Substitutions at a Mixed Nonpolar and Acidic Surface: A Minibinder Against a SecC Motif-Containing Protein

The surface covered by the binder in this example combined two kinds of chemistry. A nonpolar patch, rich in aromatic rings, lay where target helices met a strand, and acidic side chains were scattered around it. The target was a bacterial SecC motif-containing protein, and the binder was a minibinder of 88 residues. Every structure and every effect on binding described here was computed from models, and none has been tested in the laboratory.

Target sequence: MSACPCHSEKKYASCCEPFHAGQAWPETAEALMRSRYSAYVLRKIDYLLKTRHPRHQETKERENIEKWANAVVFYKLEILNCSQGKVQDKTGKVEFKAHYKLNGEDGLIHERSRFKRYQGHWSYWDGEMLN

Starting binder sequence: QNAYKAQKSPFASYRQQKRRLRRRLRRLRGRRFRRRFRRQLRALAAASGISSSSDDDSDDAVVDLFFKLSPAQQVRMMRFYRRLMQEQ

The two are predicted to dock like this:
Amino acid sequence: MSACPCHSEKKYASCCEPFHAGQAWPETAEALMRSRYSAYVLRKIDYLLKTRHPRHQETKERENIEKWANAVVFYKLEILNCSQGKVQDKTGKVEFKAHYKLNGEDGLIHERSRFKRYQGHWSYWDGEMLN
Amino acid sequence: QNAYKAQKSPFASYRQQKRRLRRRLRRLRGRRFRRRFRRQLRALAAASGISSSSDDDSDDAVVDLFFKLSPAQQVRMMRFYRRLMQEQ
């Protein structure tokens, strides 16, 4: 039994796996954000495409996601703040830090991501880099 | 070590990543800084065997070329961008 890559301190089977397996949808923006982070770690590209708001579709989106997922090794996620994004909300924001290695060098993504519902489900809308 | 900060988020959509780069290019004040960015970009692309048209200096051409680079090279370019911004 493996810890979830999203650093929630839960096992993967009880955290992000049901979302990746298509058995449930994240009920909060934070849960969606964690599941997308885990999907990057586990290279679940179809999940990343499925959970992104379709308004931002691009023909090279899969290629771009795959390129980055194969190049970086994420090793730590810190959720710093959540604004709205609960089961009753229609929008939400999650501020986080994601730490990664790229060619052996440390990198940091500090982002405030916005989430909106699409057809009733949370989806990734966009993000603001804070670093 | 933490002075190296990613200026780019792979979590953002590709469309958003392109838009962000266009905005950053516009912050390079004056033709000199924009030319330096393009020259470095073309040098990295050439070193990777990526061909580019030297006749097209438009933001769209620069953006297209940037995203043909590997993630490591993209991060390297954003590090260079930060240095240019500090000089101006």

The target's nonpolar patch included Tyr37, Tyr40, Phe74, Phe96, Ala98 and Ile109, and the binder filled it with Phe11, from a loop near its N-terminus. Beside that loop, binder helix 1 ran along target residues Glu58, Glu61 and Asn64. Binder helix 4 covered target Lys67, Trp68, Ala71 and Leu102, with binder Arg79 forming a salt bridge to target Glu105. In each mutant below, substitutions were made in the baseline, the best design up to that point.

1. The first mutant combined Gln7Tyr, Ser13Asn and Lys68Leu. It showed a large predicted loss, so the starting design remained the baseline. Binder Ser13 had rested against target His56, while Gln7 and Lys68 had made only slight contact, with target Met129 and Asn131 and with target Lys67. The model could not place the mutant reliably. The bulkier side chains may have fitted poorly, but the three effects cannot be separated.

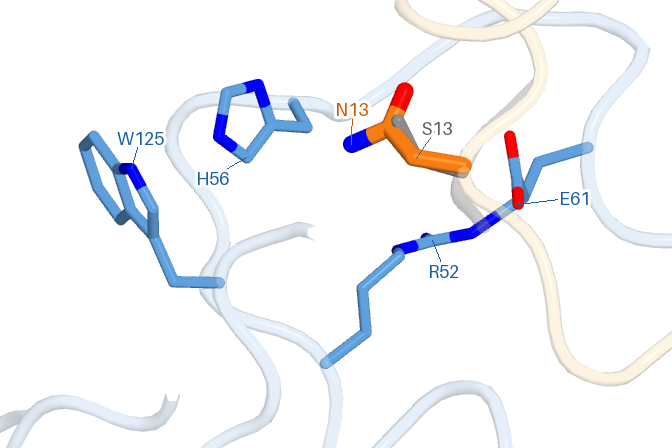
Close-up of Ser13Asn laid onto the earlier design's pose, with the old side chain gray, the new one orange, and target residues Arg52, His56, Glu61 and Trp125 blue. Throughout, dashed lines are the polar contacts of just the one model drawn; only those that persist from model to model count as bonds in the text.

2. The next mutant carried Lys8Phe, Phe11Tyr and Phe67Asp. This set was expected to hurt binding, and the baseline stood. The binder settled in a different pose. Phe8 moved from target Trp68 into the patch, touching Met33, Arg36, Tyr37, Tyr40 and Phe96, while Tyr11 left the patch for Trp68. At position 67, a backbone hydrogen bond to target Lys67 gave way to slight contact. Tyrosine's polar hydroxyl probably suited the nonpolar patch less well than phenylalanine did.

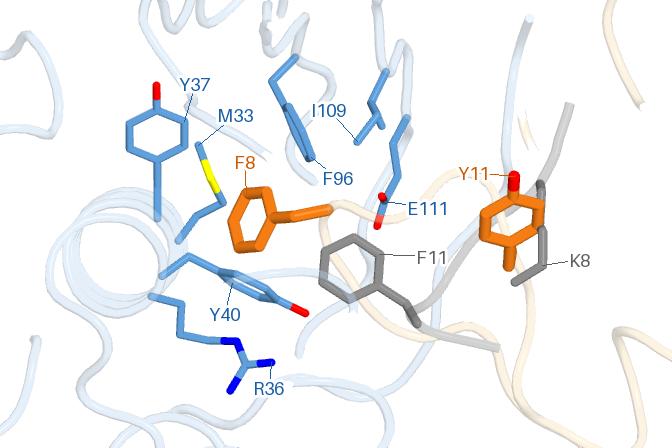
Close-up of Lys8Phe and Phe11Tyr, the old binder laid onto the new pose, with target residues including Met33, Tyr37, Tyr40, Phe96 and Ile109.

3. Gln17Met was made alone, in helix 1. The result was a predicted loss, and the baseline was kept. Gln17 had formed a hydrogen bond with target Asn64; Met17 only brushed Asn64 and Trp68. Contacts made by binder Ser13, Tyr14 and Leu69 with target His56, Glu61 and Lys67 also disappeared. The likely reason is that methionine cannot replace the hydrogen bond of glutamine's amide.

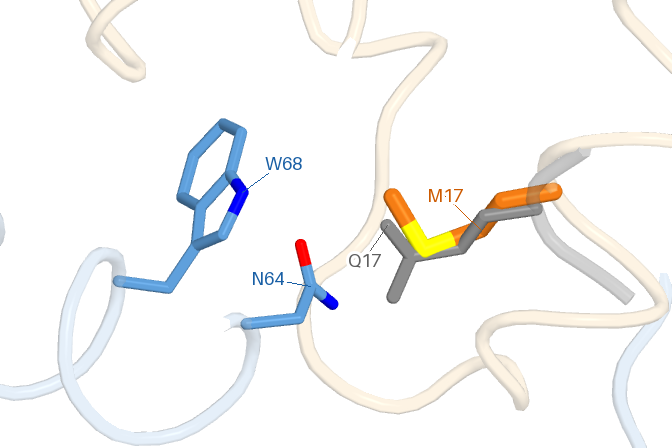
Close-up of Gln17Met, with target residues Asn64 and Trp68.

4. Gln7Phe, another single substitution, lay in the N-terminal loop. No real change was predicted, and the baseline was retained. Phe7 touched target Met129 as lightly as Gln7 had, and lost the slight contact with Asn131. Nearby, binder Tyr4 gained a backbone-to-backbone hydrogen bond with target Asp106. The large ring seems to have found little surface to cover.

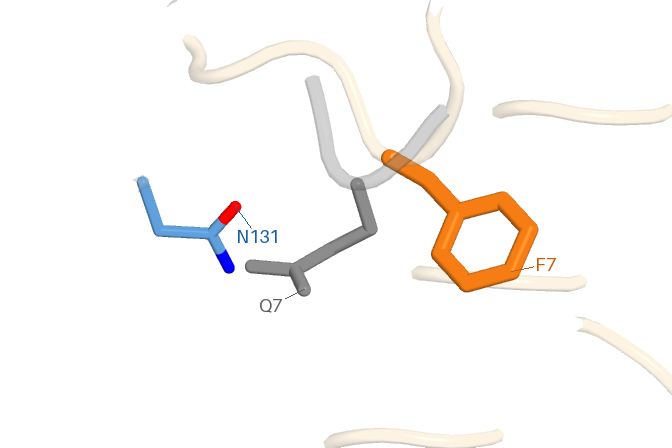
Close-up of Gln7Phe, with target residue Asn131.

5. Ala3Val and Tyr14Phe were made together. The predicted effect was neutral, and neither was carried forward. Residue 3 had no steady contact before or after. Phe14 kept every contact of Tyr14: target Glu58, Lys60, Glu61 and Asn64, plus the backbone hydrogen bond to Glu61. Binder Ser13 also came to rest on target Arg52. The tyrosine hydroxyl was apparently dispensable here.

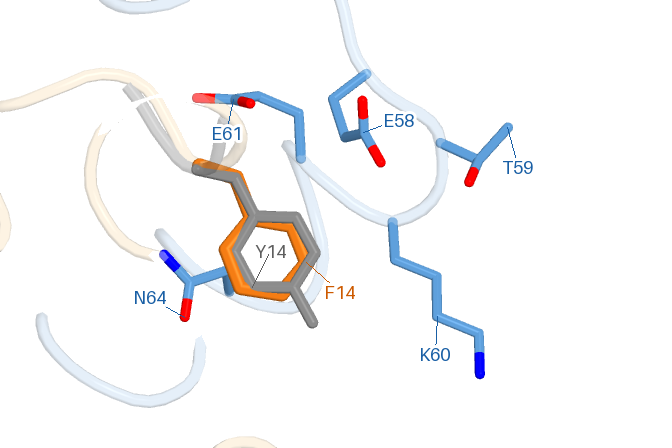
Close-up of Tyr14Phe, with target residues Glu58, Thr59, Lys60, Glu61 and Asn64.

6. Ala12Met was then paired with Tyr14Phe. This mutant gave a predicted gain and became the new baseline. Ala12 had merely grazed target Tyr124, whereas Met12 lay against Glu128 and Met129 and made a backbone hydrogen bond to Arg52. Phe14 again reproduced the contacts of Tyr14. The longer nonpolar side chain at position 12 is a plausible source of the gain, though neither substitution was tested alone.

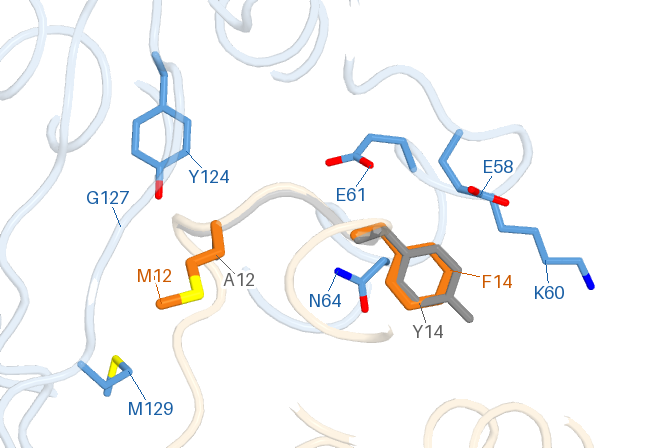
Close-up of Ala12Met and Tyr14Phe, with target residues including Glu58, Glu61, Asn64, Tyr124 and Met129.

7. In the new baseline, Phe14His was combined with Arg20Tyr, both in helix 1. A predicted loss followed, and the baseline was unchanged. His14 kept target Glu58, Asn64 and the backbone hydrogen bond to Glu61, but gave up the side-chain contacts with Lys60 and Glu61. Tyr20 gained contact with target Met129 in place of Arg20's light touch on Gly127. Histidine's smaller, more polar ring may have covered this site less well.

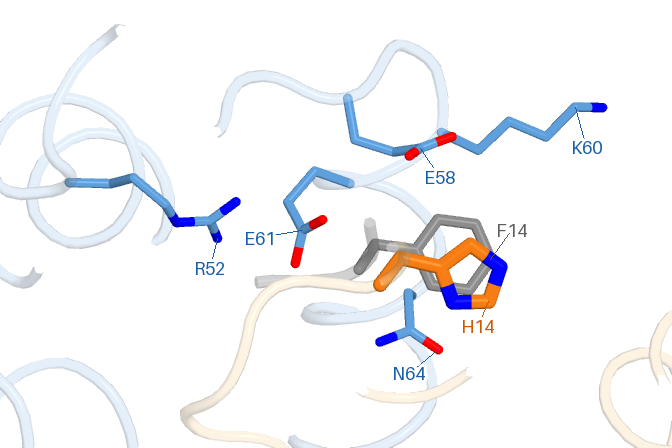
Close-up of Phe14His, with target residues Arg52, Glu58, Lys60, Glu61 and Asn64.

8. Ala3Arg and Phe11Tyr formed the next mutant. It was expected to hurt binding badly, and the baseline stayed in place. Ala3 had no steady contact to lose, but Phe11 filled the patch formed by target Tyr37, Tyr40, Phe74, Phe96, Ala98 and Ile109. No trustworthy pose emerged for the mutant. A hydroxyl facing that nonpolar patch is one possible cause, although Arg3 may have contributed.

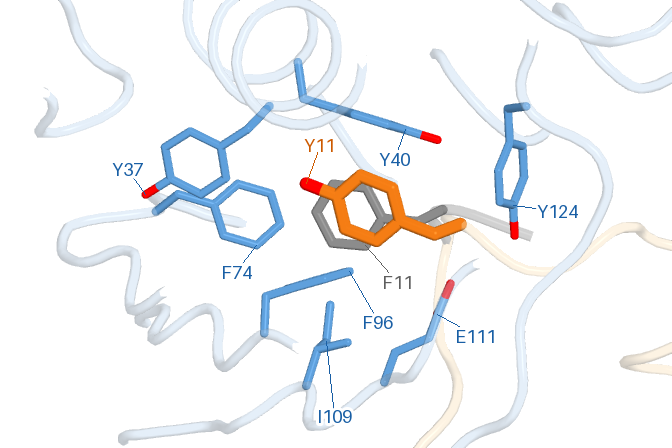
Close-up of Phe11Tyr, with target residues including Tyr37, Tyr40, Phe74, Phe96 and Ile109.

9. Tyr4Phe was tested by itself. Predicted binding was essentially unaltered, so the baseline did not change. Tyr4 had no steady contact in this baseline, and Phe4 made only light ones, with target Tyr100, Asp106, Gly107 and Leu108. Such weak contacts would be expected to matter little.

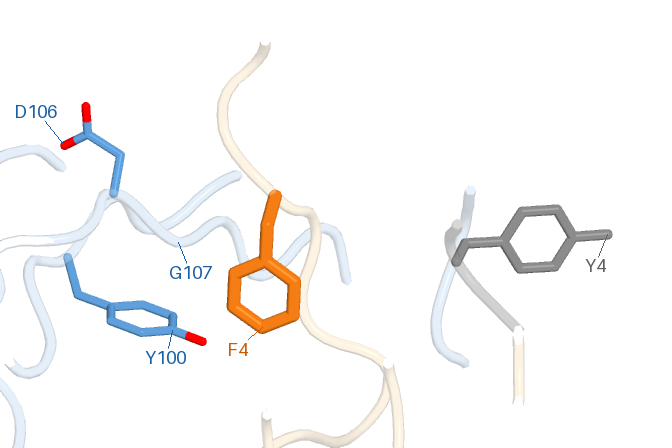
Close-up of Tyr4Phe, the old binder laid onto the new pose, with target residues Tyr100, Asp106 and Gly107.

10. Phe11Leu was joined with Gln17Glu. The mutant suffered a large predicted loss and was not adopted. Phe11 was the aromatic ring in the target's patch, and Gln17 held the hydrogen bond with target Asn64. The model gave no reliable placement with both replaced. Leucine is nonpolar but lacks an aromatic ring, which may have left the patch poorly filled; the share due to Glu17 is unknown.

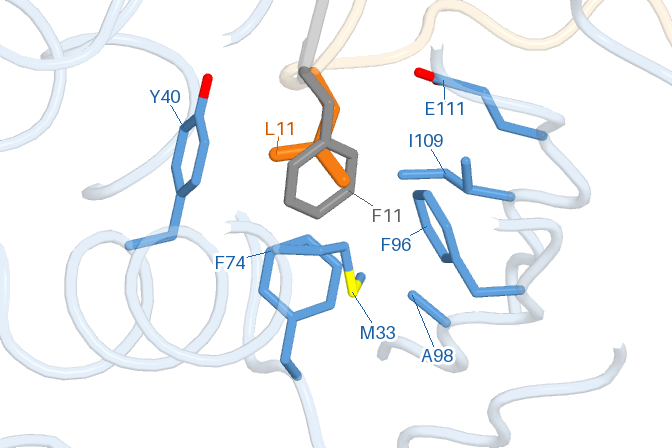
Close-up of Phe11Leu, with target residues including Met33, Tyr40, Phe74, Phe96 and Ile109.

11. Phe14Arg, Arg15Ser and Gln74Trp were introduced together. A large predicted loss resulted, leaving the baseline as it was. Phe14 had covered target Glu58, Lys60, Glu61 and Asn64, the Arg15 side chain had hydrogen-bonded to the backbone of Gln57, and Gln74 had lightly touched Trp68. The mutant had no dependable pose. Replacing a nonpolar ring with a charged chain at position 14 may have contributed, but the three changes were not separated.

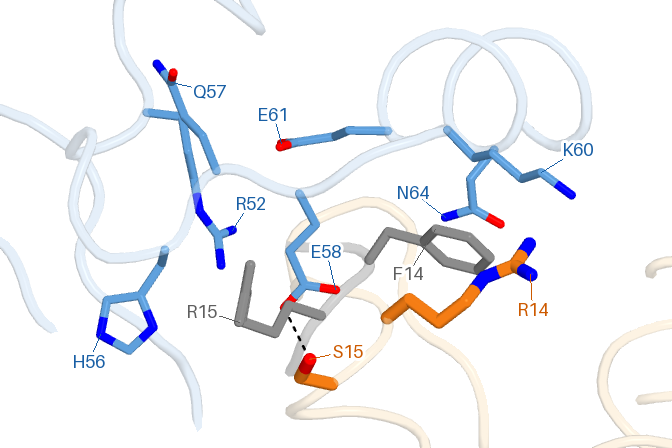
Close-up of Phe14Arg and Arg15Ser, with target residues including Gln57, Glu58, Lys60, Glu61 and Asn64.

12. Ser13Leu and Pro71Trp altered two separate parts of the binder. Together they were predicted to be strongly harmful, and the baseline was preserved. Ser13 had rested on target Arg52 and His56, and Pro71, in helix 4, on Lys67, Trp68 and Ala71. Neither contact could be traced in the mutant, whose pose was unreliable. Tryptophan is far larger than proline and may not have fitted, though Leu13 could also have been at fault.

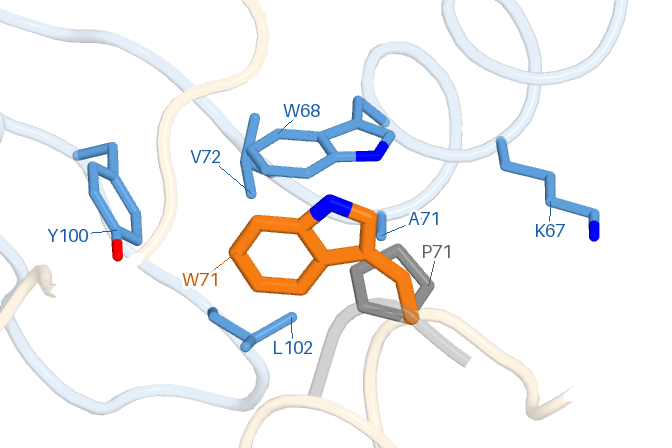
Close-up of Pro71Trp, with target residues including Lys67, Trp68, Ala71 and Leu102.

13. Lys5Arg kept the positive charge in the N-terminal loop. Predicted binding held steady, and the baseline remained. Both side chains made the same slight contact with target Asn131. Exchanging one positively charged residue for another at the margin of the interface would be expected to change little.

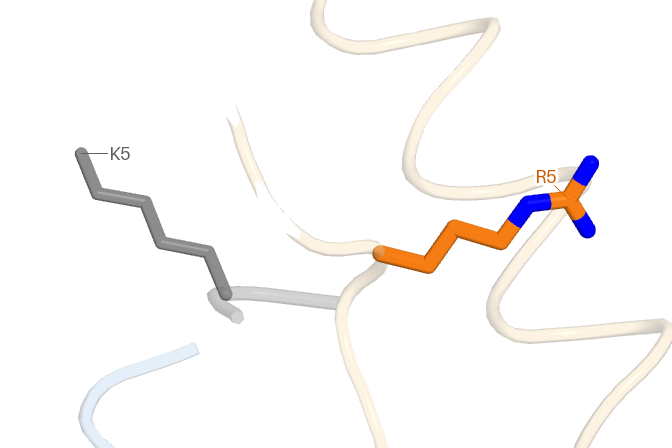
Close-up of Lys5Arg, the old binder laid onto the new pose, with no target residue near enough to be drawn.

14. Gln7Pro was combined with Gln40Arg. The mutant was predicted to be on a par with the baseline, which was kept. Pro7 lost Gln7's slight contacts with target Met129 and Asn131, while binder Lys5 moved more firmly onto Asn131. Residue 40, in helix 2, had no steady contact in either form. So little contact was at stake that a neutral result is unsurprising.

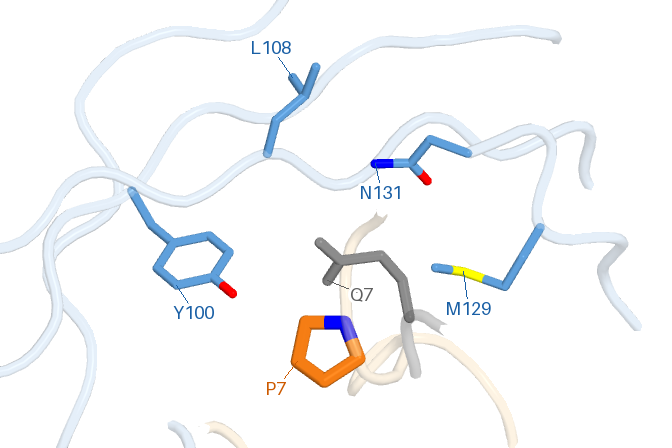
Close-up of Gln7Pro, with target residues Tyr100, Leu108, Met129 and Asn131.

15. Gln7Asp was a single substitution. It brought a predicted gain and was carried into the baseline. Asp7 itself touched target Met129 only lightly. Elsewhere, binder Tyr4 formed backbone-to-backbone hydrogen bonds with target Asp106 and Leu108, and Met12 reached Glu111. These contacts accompanied the gain, but they do not show how aspartate produced it.

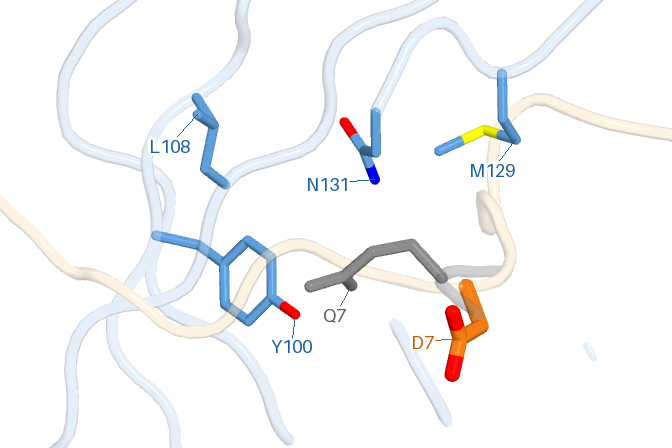
Close-up of Gln7Asp, with target residues Tyr100, Leu108, Met129 and Asn131.

16. Lys8Phe, Met12Ser and Gln16Ser were made in the updated baseline. No meaningful change was predicted, and none was adopted. Phe8 left target Trp68 and only skimmed Met129. Ser12 exchanged Met12's firm contacts with Glu111, Gly127, Glu128 and Met129 for slight ones with Glu61, Glu111 and Tyr124. Ser16 lost Asp126, and binder Phe14 lost Glu61. The contacts suggest a weaker interface and do not explain the neutral result.

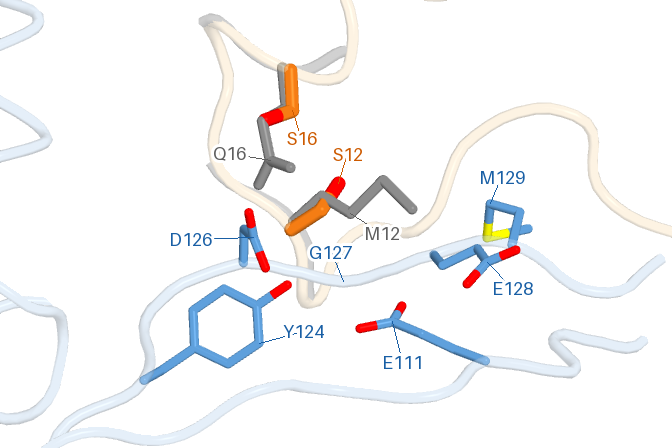
Close-up of Met12Ser and Gln16Ser, with target residues including Glu111, Tyr124, Asp126, Glu128 and Met129.

17. Ala3Val, Lys8Ile and Gln16Asn were combined. This mutant showed a predicted gain and replaced the baseline. Val3 kept the contact with target Asp106 and added Gly107. Ile8 lost Lys8's contact with Trp68, and Asn16 reduced a firm contact with Asp126 to light ones with His56, Trp125 and Asp126. Valine's larger nonpolar side chain may have helped, but the contacts leave the gain only partly explained, and it cannot be assigned to one substitution.

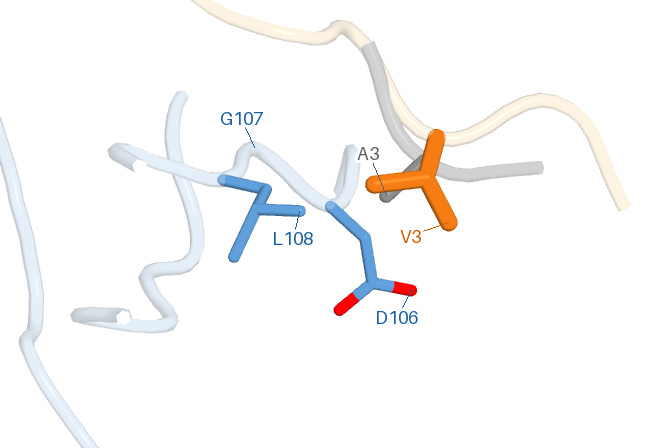
Close-up of Ala3Val, with target residues Asp106, Gly107 and Leu108.

The best design was therefore the mutant from paragraph 17, which carried Ala3Val, Gln7Asp, Lys8Ile, Ala12Met, Tyr14Phe and Gln16Asn relative to the start. Its predicted gain over the starting design was large, and its modeled interface was confident.

Final binder sequence: QNVYKADISPFMSFRNQKRRLRRRLRRLRGRRFRRRFRRQLRALAAASGISSSSDDDSDDAVVDLFFKLSPAQQVRMMRFYRRLMQEQ

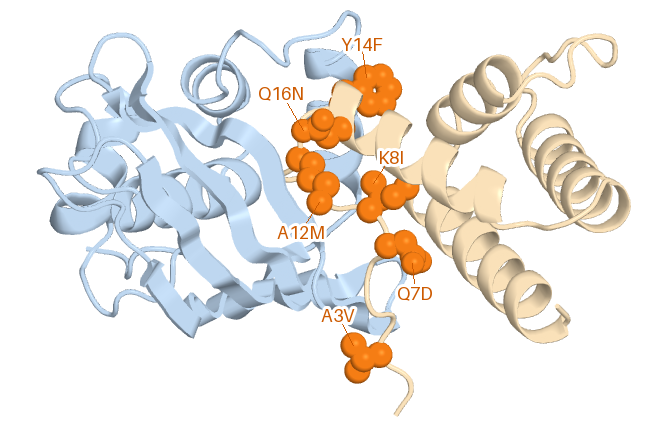
The whole final complex, with the target pale blue, the binder pale orange, and the side chains that differ from the start shown as orange spheres.

What this target wants from a binder, according to the predictions, is above all a nonpolar aromatic residue at position 11 to fill the patch around target Tyr37, Tyr40, Phe74, Phe96 and Ile109. Tyrosine and leucine there appeared only in mutants with predicted losses, though always alongside other changes. Position 14 favored phenylalanine or tyrosine over target Glu58, Lys60, Glu61 and Asn64; histidine and arginine accompanied losses, again in combinations. At position 17 the evidence was cleaner: glutamine, with its hydrogen bond to target Asn64, was favored over methionine in a single substitution.

Aspartate was favored at position 7, also on the evidence of a single substitution, although its contacts do not say why. Methionine at position 12 probably helped by covering target Glu128 and Met129, yet serine there carried no predicted penalty when combined with two other changes. Valine at position 3, isoleucine at 8 and asparagine at 16 were favored only as a set. Positions 4 and 5 tolerated close relatives of their original residues.

The predictions also favored keeping serine at 13 and proline at 71, since the mutants that altered them fared badly, with the cause unresolved. Binder Lys18 and Arg79 formed salt bridges with target Glu58 and Glu105. Neither was varied, but opposite charge makes keeping them sensible. The main things to avoid were polar groups facing the aromatic patch and the loss of the hydrogen bond at position 17.